Reworking a minibinder against ribonuclease P protein component 2

An arginine on a strand of the target, ribonuclease P protein component 2 from the DPANN group, brought a positive charge to a site that also held leucines, alanines and a phenylalanine. A 70-residue helical minibinder was modelled against this site. All structures and outcomes here were computed rather than measured.

Target sequence: MNIKRKIKPLLPSLREKKRYIAFEIVSEGQIKDISAVSRQIKDNSLNFFGELGLANAGLMVVEDCWNRDAQRGIIRVNNKYMNHAKASLALISAIDGKEALVRSLGASGTLKKAKDKYMAA

Starting binder sequence: SDLEDMRIKREFAEALKSQKEYFYEVLSDYLDNKLKGSESVDDVVVYMAKKFNEYVKNGKSLDDFAKLFQ

This is the structural model for those sequences.
């Protein structure tokens, strides 16, 4: 057997669970659309995590869940990065040129649970 | 209140321009190694931003700022 080729027998086999974080935006004036929100989340997350950290966090904005009237949305991250993801949202101070804050409403293990619990305002 | 938090974050955005990586390192270490199960991440970030604002505005040592969170 060629032992120079690493066959993953010794990697800690931790299956990354996904977490869905529901967030709410409080802002001066209404934010027009989800693309501005998504861009701001990704930019702040890149700044906070760095490129490698962001890739490992698996952060995805679930844009089709955006509720414009409530200004609520959902992001998905790897479970190990849940607190850093919440922090990256909390670090946002402006979206689309408007003063804004983003706060976490809660997190769930599935998208459906997050939608049912936090998005049905 | 949300209004107060927005003012803290606005002031923080200005203060952060010169020392971003230092703040992020302190915050990241806290989240990894010090965060208590009873603490809200949102509240920790706001409090840390508030303290950062105070230290930058008053010309205080950022090393002393970091000690608050050790």
């Amino acid at each position: 057997m060629n032992i120079k080729r690493k066959i993953k027998p010794l990697l800690p086999s931790l299956r990354e669970k996904k977490r869905y974080i529901a967030f709410e935006i409080v802002s001066e004036g209404q934010i027009k659309d989800i693309s501005a929100v998504s861009r701001q989340i990704k930019d702040n997350s890149l700044n906070f995590f760095g490129e490698l950290g962001l890739a490992n966090a698996g952060l995805m904005v679930v844009e089709d869940c955006w509720n414009r009237d409530a200004q609520r949305g959902i992001i998905r991250v790897n479970n190990k990065y849940m607190n850093h993801a919440k922090a990256s949202l909390a670090l946002i101070s402006a979206i689309d040129g408007k003063e804004a804050l983003v706060r976490s409403l809660g997190a769930s293990g599935t998208l459906k649970k997050a939608k049912d619990k936090y998005m049905a305002a | 209140s949300d209004l107060e938090d927005m003012r803290i974050k606005r002031e923080f955005a200005e203060a952060l321009k010169s020392q971003k990586e230092y703040f992020y390192e302190v915050l990241s270490d806290y989240l990894d190694n010090k965060l208590k199960g009873s603490e809200s991440v949102d509240d920790v970030v706001v409090y840390m931003a508030k303290k950062f604002n105070e230290y930058v505005k008053n010309g205080k040592s950022l090393d002393d700022f970091a000690k608050l969170f050790q």

That arginine, target Arg103, was met by Asp2 and Asp42 of the binder. Binder helix 1 lay along target Glu99 to Leu101, helix 2 covered target Phe48 and His84, and helix 3 followed the target helix from Asn83 to Leu91. Each variant was made from the best design so far, called the baseline, and compared with it. Residues below belong to the binder unless assigned to the target.

1. The first variant was p.Lys9Glu/p.Asp42Leu. Lys9, in helix 1, had hydrogen-bonded to the backbone of target Ala90 and touched target Leu101. Asp42, in helix 3, had rested against target Arg103 and hydrogen-bonded to the backbone of target Ser104. With these replacements, the binder was predicted to bind worse. The pose shifted, Glu9 found no lasting partner, Leu42 met target Ala90, and Asp2 lost its salt bridge to target Arg103. The backbone bonds had probably helped align the binder.

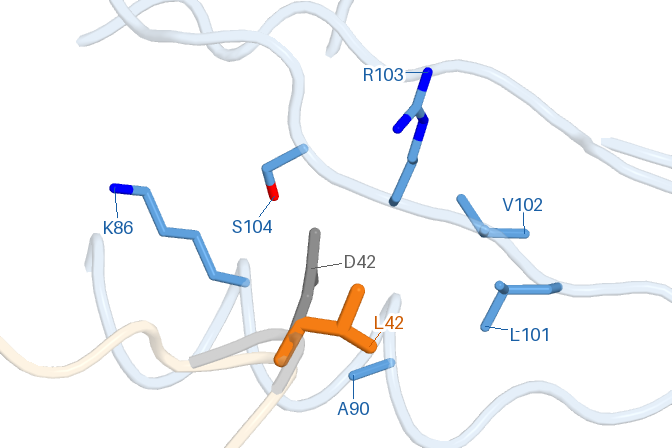
The p.Asp42Leu site, with the old side chain gray, the new one orange, and target residues including Ala90, Arg103 and Ser104 blue. Only one of the repeated predictions is pictured each time, with dashes for its possible hydrogen bonds; the text counts only contacts that most of the models share.

2. In p.Leu35Tyr/p.Tyr47Asp, loop residue Leu35 had only grazed target Asn83, while Tyr47 in helix 3 had no stable contact. Once changed, the binder was expected to grip more tightly, and it became the baseline. Tyr35 settled against target Asn83, Tyr24 gained target Leu91, and Leu31 left target Phe48. Asp47 stayed out of contact. The larger ring may have helped, but neither replacement was tested alone.

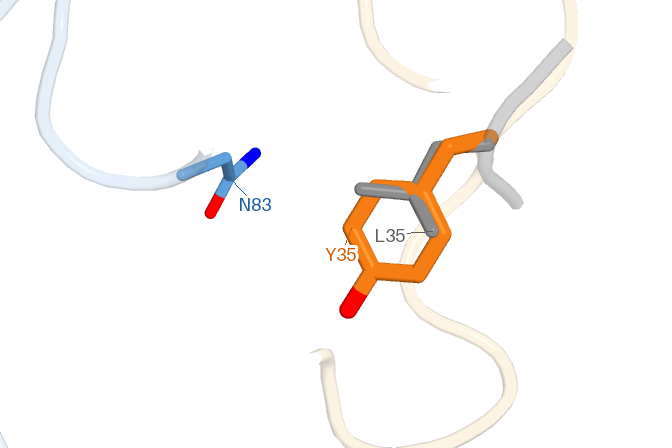
The p.Leu35Tyr replacement beside target Asn83.

3. Variant p.Tyr24Met/p.Leu31Arg altered helix 2, where Tyr24 had covered target Asn47, Phe48 and Leu91, and Leu31 had touched target His84. Under these replacements, predicted affinity fell sharply. No reliable pose emerged, so new contacts could not be read. Removing an aromatic ring or bringing a charge into a packed surface could each have been costly.

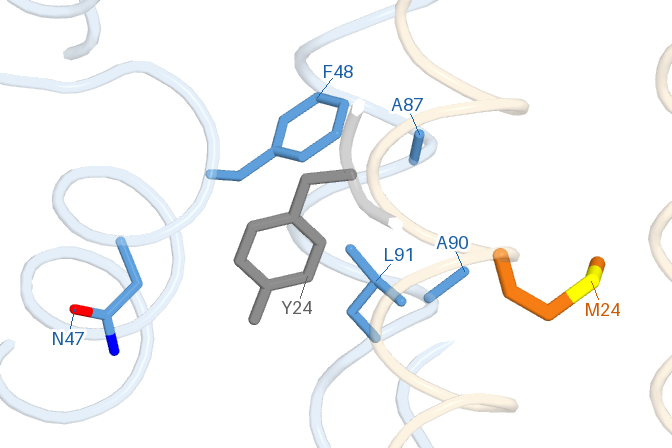
The p.Tyr24Met replacement laid onto the baseline pose, near target Asn47, Phe48 and Leu91.

4. Next came p.Met6Ile/p.Tyr24Ser, changing the same tyrosine and a helix 1 methionine that had lain across target Val26, Ser27, Ala100 and Leu101. The model had this binder binding worse. Ile6 touched target Glu99 and Leu101, and Ser24 kept only target Phe48. The shorter side chains probably covered too little surface, despite new contacts from Phe23, Leu27 and Asp32.

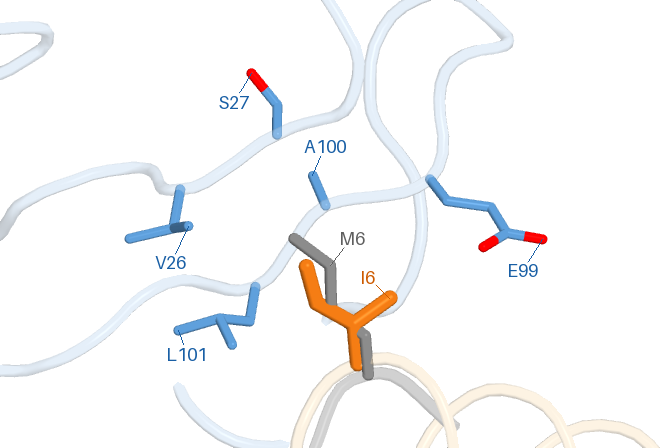
The p.Met6Ile replacement among target Val26, Ser27, Glu99, Ala100 and Leu101.

5. Variant p.Val41Tyr/p.Asp42Gln changed neighbours in helix 3. Val41 had nestled among target Asn83, Lys86 and Ala87, while Asp42 had held target Arg103 and Ser104. Once both were replaced, the modelled grip was far looser than the baseline's. Tyr41 hydrogen-bonded to target Asn83 but lost target Ala87, Gln42 made only glancing contacts, and Tyr35 left target Asn83. The new bond apparently could not make up for a poorer fit.

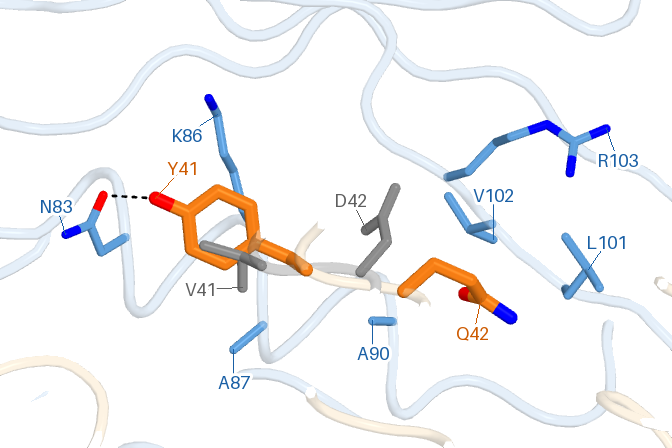
The p.Val41Tyr/p.Asp42Gln replacements with target Asn83, Lys86, Ala87 and Arg103.

6. In p.Tyr22Lys/p.Tyr35Leu, Tyr22 of helix 2 had no regular partner, and Tyr35 had leaned on target Asn83. Under this pair, computed affinity held about steady, and the baseline was kept. Lys22 stayed out of contact and Leu35 still met target Asn83, while Leu31 regained target Phe48 and Tyr24 lost target Leu91. A ring at position 35 thus seemed dispensable in this setting.

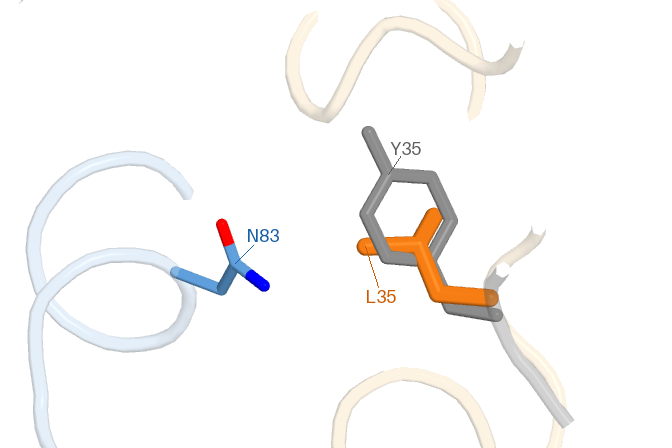
The p.Tyr35Leu replacement next to target Asn83.

7. Variant p.Asp32Leu/p.Asp42Val made two acidic positions hydrophobic. Asp32 in helix 2 had brushed target His84, and Asp42 had engaged target Arg103 and Ser104. With these changes, the binder was predicted to bind far worse. Leu32 rested on target His84, but Val42 scarcely reached target Ala90, and Met6, Leu27 and Val45 each lost some packing. A valine side chain cannot hydrogen-bond, which plausibly contributed.

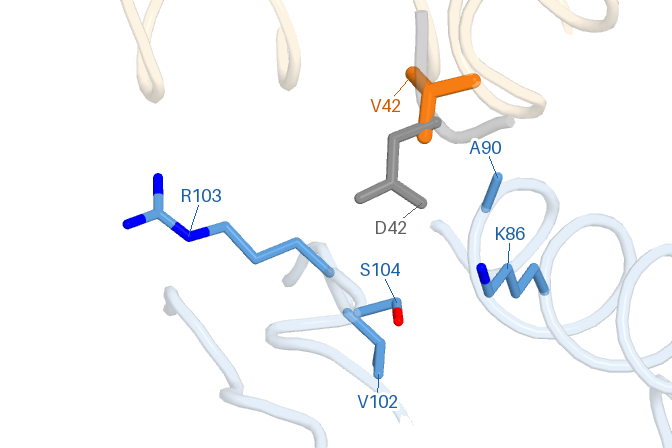
The p.Asp42Val replacement near target Ala90, Arg103 and Ser104.

8. In p.Ala13Thr/p.Val41His, Ala13 of helix 1 had skimmed target Ser93, and Val41 had sat against target Asn83, Lys86 and Ala87. Once these were replaced, the expected grip was much looser. Thr13 hydrogen-bonded to target Ser93 and His41 to target Asn83, yet the contact with target Ala87 and the bond from Asp42 to target Ser104 disappeared. A ring at position 41 may have been too bulky.

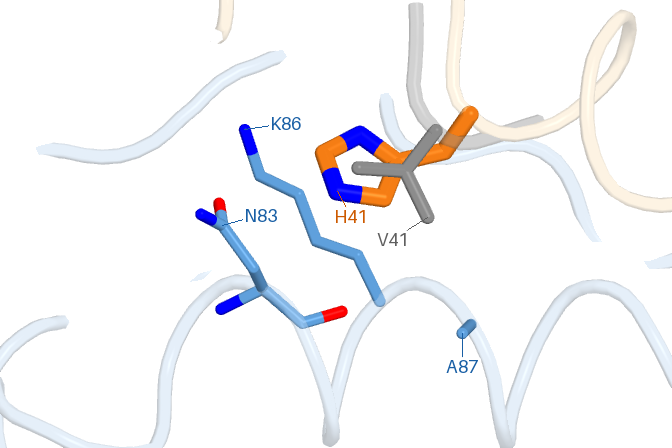
The p.Val41His replacement with target Asn83, Lys86 and Ala87.

9. Variant p.Asp2Glu/p.Ser28Met changed polar residues in helices 1 and 2. Asp2 had touched target Val26 and formed a salt bridge with target Arg103, while Ser28 had hydrogen-bonded to target His84. Under these replacements, predicted affinity dropped steeply, and the binder could not be placed with confidence. Glutamate keeps the charge but lengthens its reach, and methionine trades a hydroxyl for bulk, so either might have upset the fit.

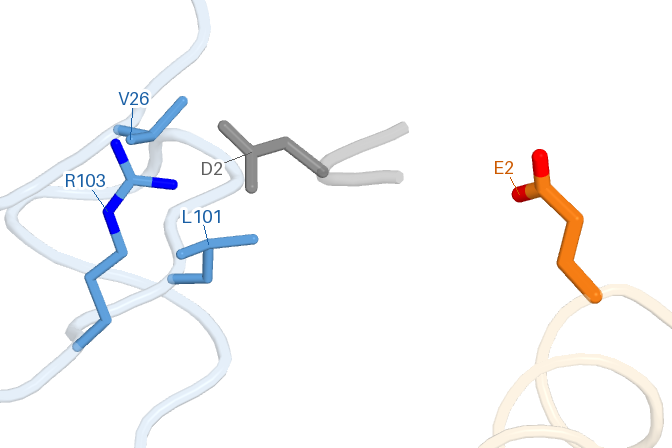
The p.Asp2Glu replacement laid onto the baseline pose, near target Val26, Leu101 and Arg103.

10. Variant p.Lys17Glu/p.Glu25Lys swapped charges between helix 2 positions that had no persistent target contact. With the swap, the binder was predicted to bind better, and it became the baseline. Neither new residue engaged the target. Ser28 added a backbone hydrogen bond to target His84, while Met6, Arg10 and Leu27 shed some packing. These contacts did not clearly explain the gain, although helix stability or longer-range electrostatics might.

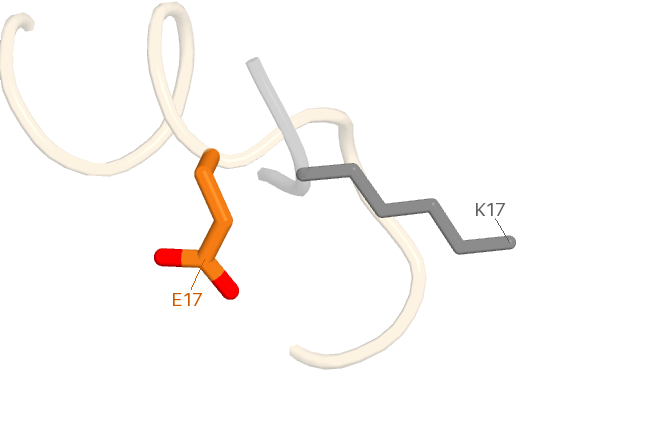
The p.Lys17Glu replacement in overlaid binders, with no target residue close enough to draw.

11. In p.Lys9Met/p.Leu31Ala, Lys9 had bonded to the backbone of target Ala90 and touched target Ser93, and Leu31 had lain against target Asn83 and His84. Under this pair, modelled affinity went down. Met9 met target Leu91 and Leu101 without the bond, Ala31 kept the leucine's partners, and packing shifted elsewhere. Losing the lysine's hydrogen-bond donor or the leucine's bulk could have been responsible.

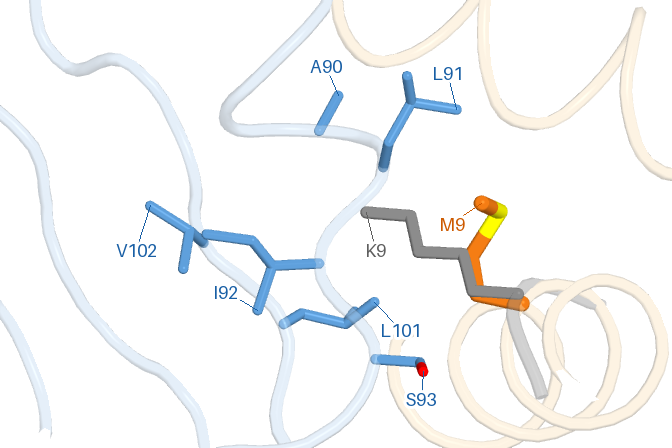
The p.Lys9Met replacement among target Ala90, Leu91, Ser93 and Leu101.

12. Variant p.Asp32Phe/p.Val45Leu enlarged Asp32, which had lightly touched target His84, and Val45 of helix 3, which had fitted against target Ala87, Ala90 and Leu91. Once both were enlarged, the binder was predicted to grip far more loosely. Phe32 reached target Tyr81 and His84, but Leu45 lost target Ala87 and Met6 lost target Val26. Alanines let helices approach closely, perhaps leaving little room for leucine.

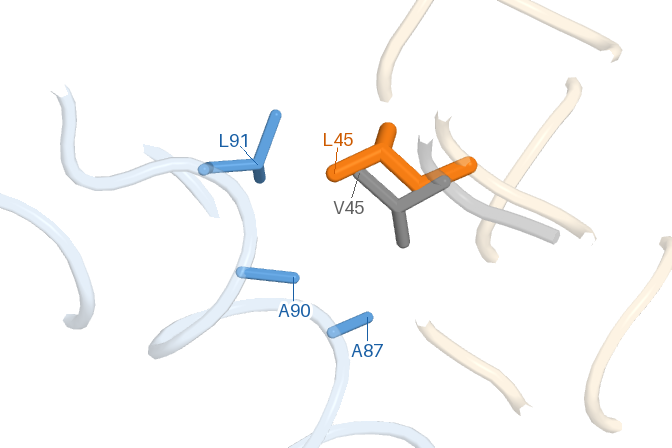
The p.Val45Leu replacement facing target Ala87, Ala90 and Leu91.

13. Variant p.Glu17Lys/p.Tyr35Leu restored two starting residues. Glu17 had been clear of the target, and Tyr35 had rested on target Asn83. With both reverted, the binder was expected to bind far worse. Lys17 stayed clear and Leu35 kept target Asn83, while Asp2 lost target Leu101 and Met6 lost target Glu99. Contacts explained little of so large a drop. Since Leu35 was tolerated in variant 6, charge at position 17 was a plausible but unproven cause.

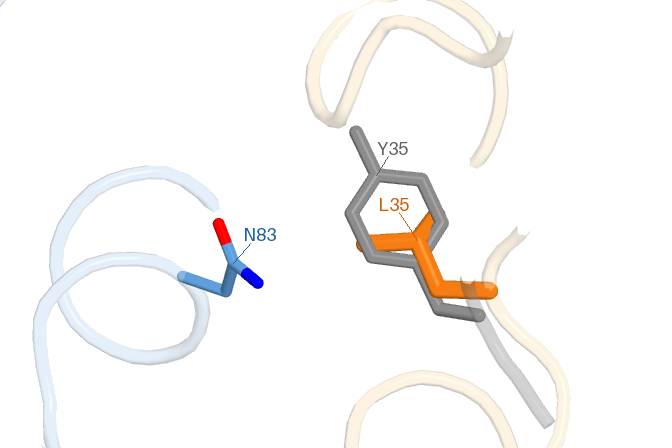
The p.Tyr35Leu replacement alongside target Asn83.

14. In p.Phe23Lys/p.Val41Leu, Phe23 of helix 2 had just reached target Leu91, and Val41 had contacted target Asn83, Lys86 and Ala87. Under these replacements, computed affinity fell a long way. Lys23 had no lasting contact, Leu41 retained only target Lys86, and Ser28 lost its backbone bond. Like tyrosine and histidine before it, leucine missed target Ala87, suggesting a size limit, though losing Phe23 may also have disturbed the fold.

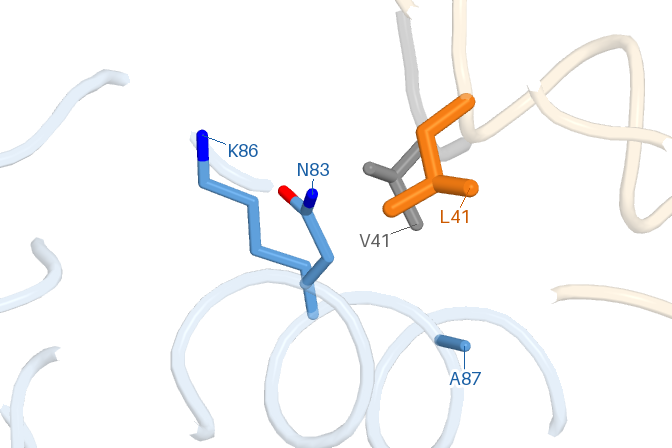
The p.Val41Leu replacement with target Asn83, Lys86 and Ala87.

15. Variant p.Met6Gln/p.Leu27Met changed Met6, which had spanned target Val26, Glu99, Ala100 and Leu101, and Leu27 of helix 2, which had touched target Phe48. Once these changes were made, the predicted grip was far weaker, with no trustworthy pose to inspect. A polar amide may have suited the largely nonpolar patch poorly, but the effect of Met27 could not be separated.

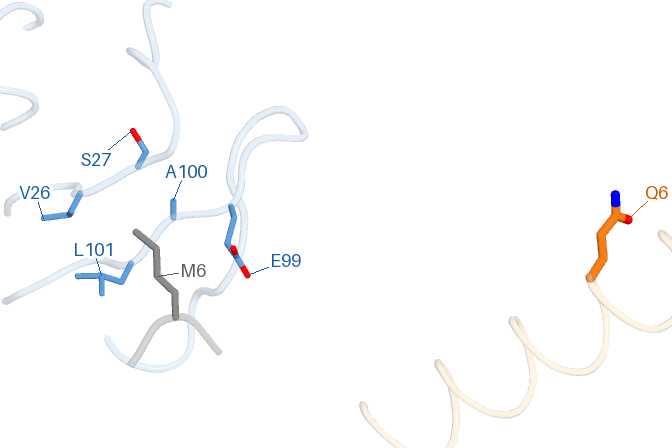
The p.Met6Gln replacement laid onto the baseline pose, near target Val26, Glu99, Ala100 and Leu101.

16. In p.Met6Phe/p.Ser38Asp, Met6 had covered that same patch, and loop residue Ser38 had no stable contact. With this pair, the binder was predicted to bind about equally well, and the baseline stood. Phe6 kept the methionine's partners, Asp38 stayed free, and Asp5 gained packing with target Leu101 and a salt bridge to target Arg103. Another large hydrophobic side chain apparently could do the same job.

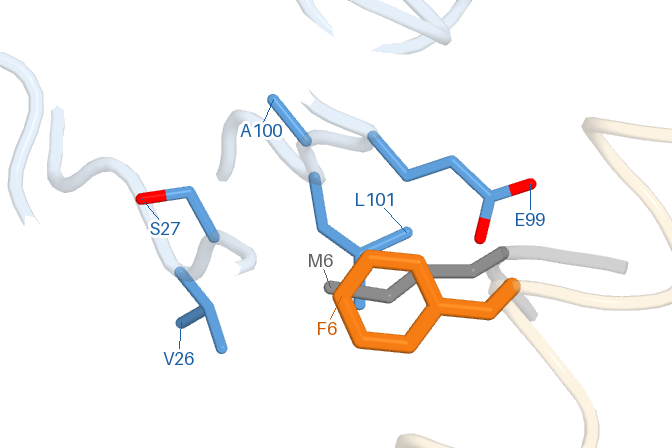
The p.Met6Phe replacement among target Val26, Glu99, Ala100 and Leu101.

17. Variant p.Lys34Val/p.Asp43Glu changed residues in helices 2 and 3, neither in regular contact with the target. Under these replacements, predicted affinity stayed about level, and the baseline was retained. The new side chains also lay off the interface, which probably explained the tolerance, although Met6 lost target Val26.

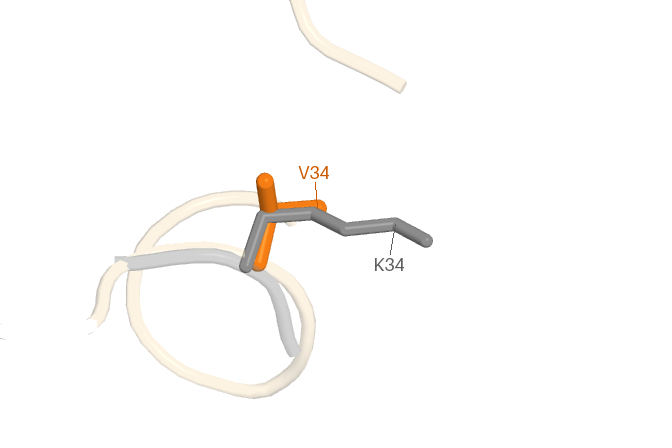
The p.Lys34Val replacement, with no target residue near enough to draw.

The best design was variant 10, which carried p.Lys17Glu/p.Glu25Lys/p.Leu35Tyr/p.Tyr47Asp relative to the start. It was predicted to bind far better than the starting binder, and its interface was modelled with confidence.

Final binder sequence: SDLEDMRIKREFAEALESQKEYFYKVLSDYLDNKYKGSESVDDVVVDMAKKFNEYVKNGKSLDDFAKLFQ

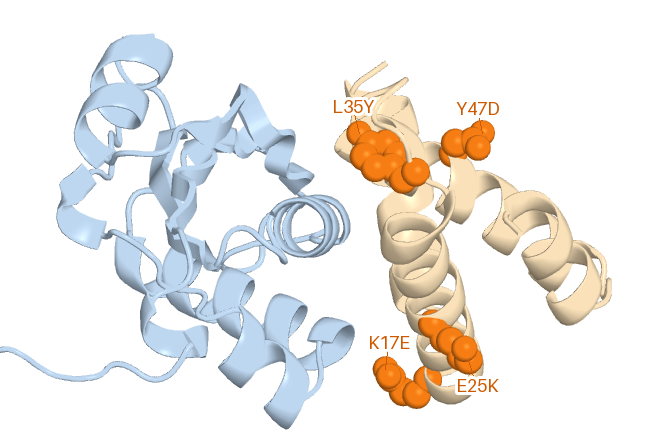
The whole final complex, with the target pale blue, the binder pale orange, and side chains that differ from the start as orange spheres.

Because replacements came in pairs, the preferences at single positions remained inferences. In helix 1, the predictions favored a large hydrophobic residue, methionine or phenylalanine, at position 6 over target Val26 and Leu101. They also favored Lys9 bonding to the backbone of target Ala90, with Asp2 and Arg10 pairing with target Arg103 and Glu99. In helix 2, they favored aromatic Tyr24 and nonpolar Leu27 on target Phe48, and the small, polar Ser28 with Leu31 at target His84. In helix 3, they favored compact valines at 41 and 45 around target Ala87, and Asp42 bonding to the backbone of target Ser104.

The predictions disfavored enlarging those valines, removing the ring at 24, or trading hydrogen bonds to the target backbone for hydrophobic contact. The predicted gains came from keeping this core intact while changing its rim and outlying charges, through Tyr35 with Asp47 and Glu17 with Lys25.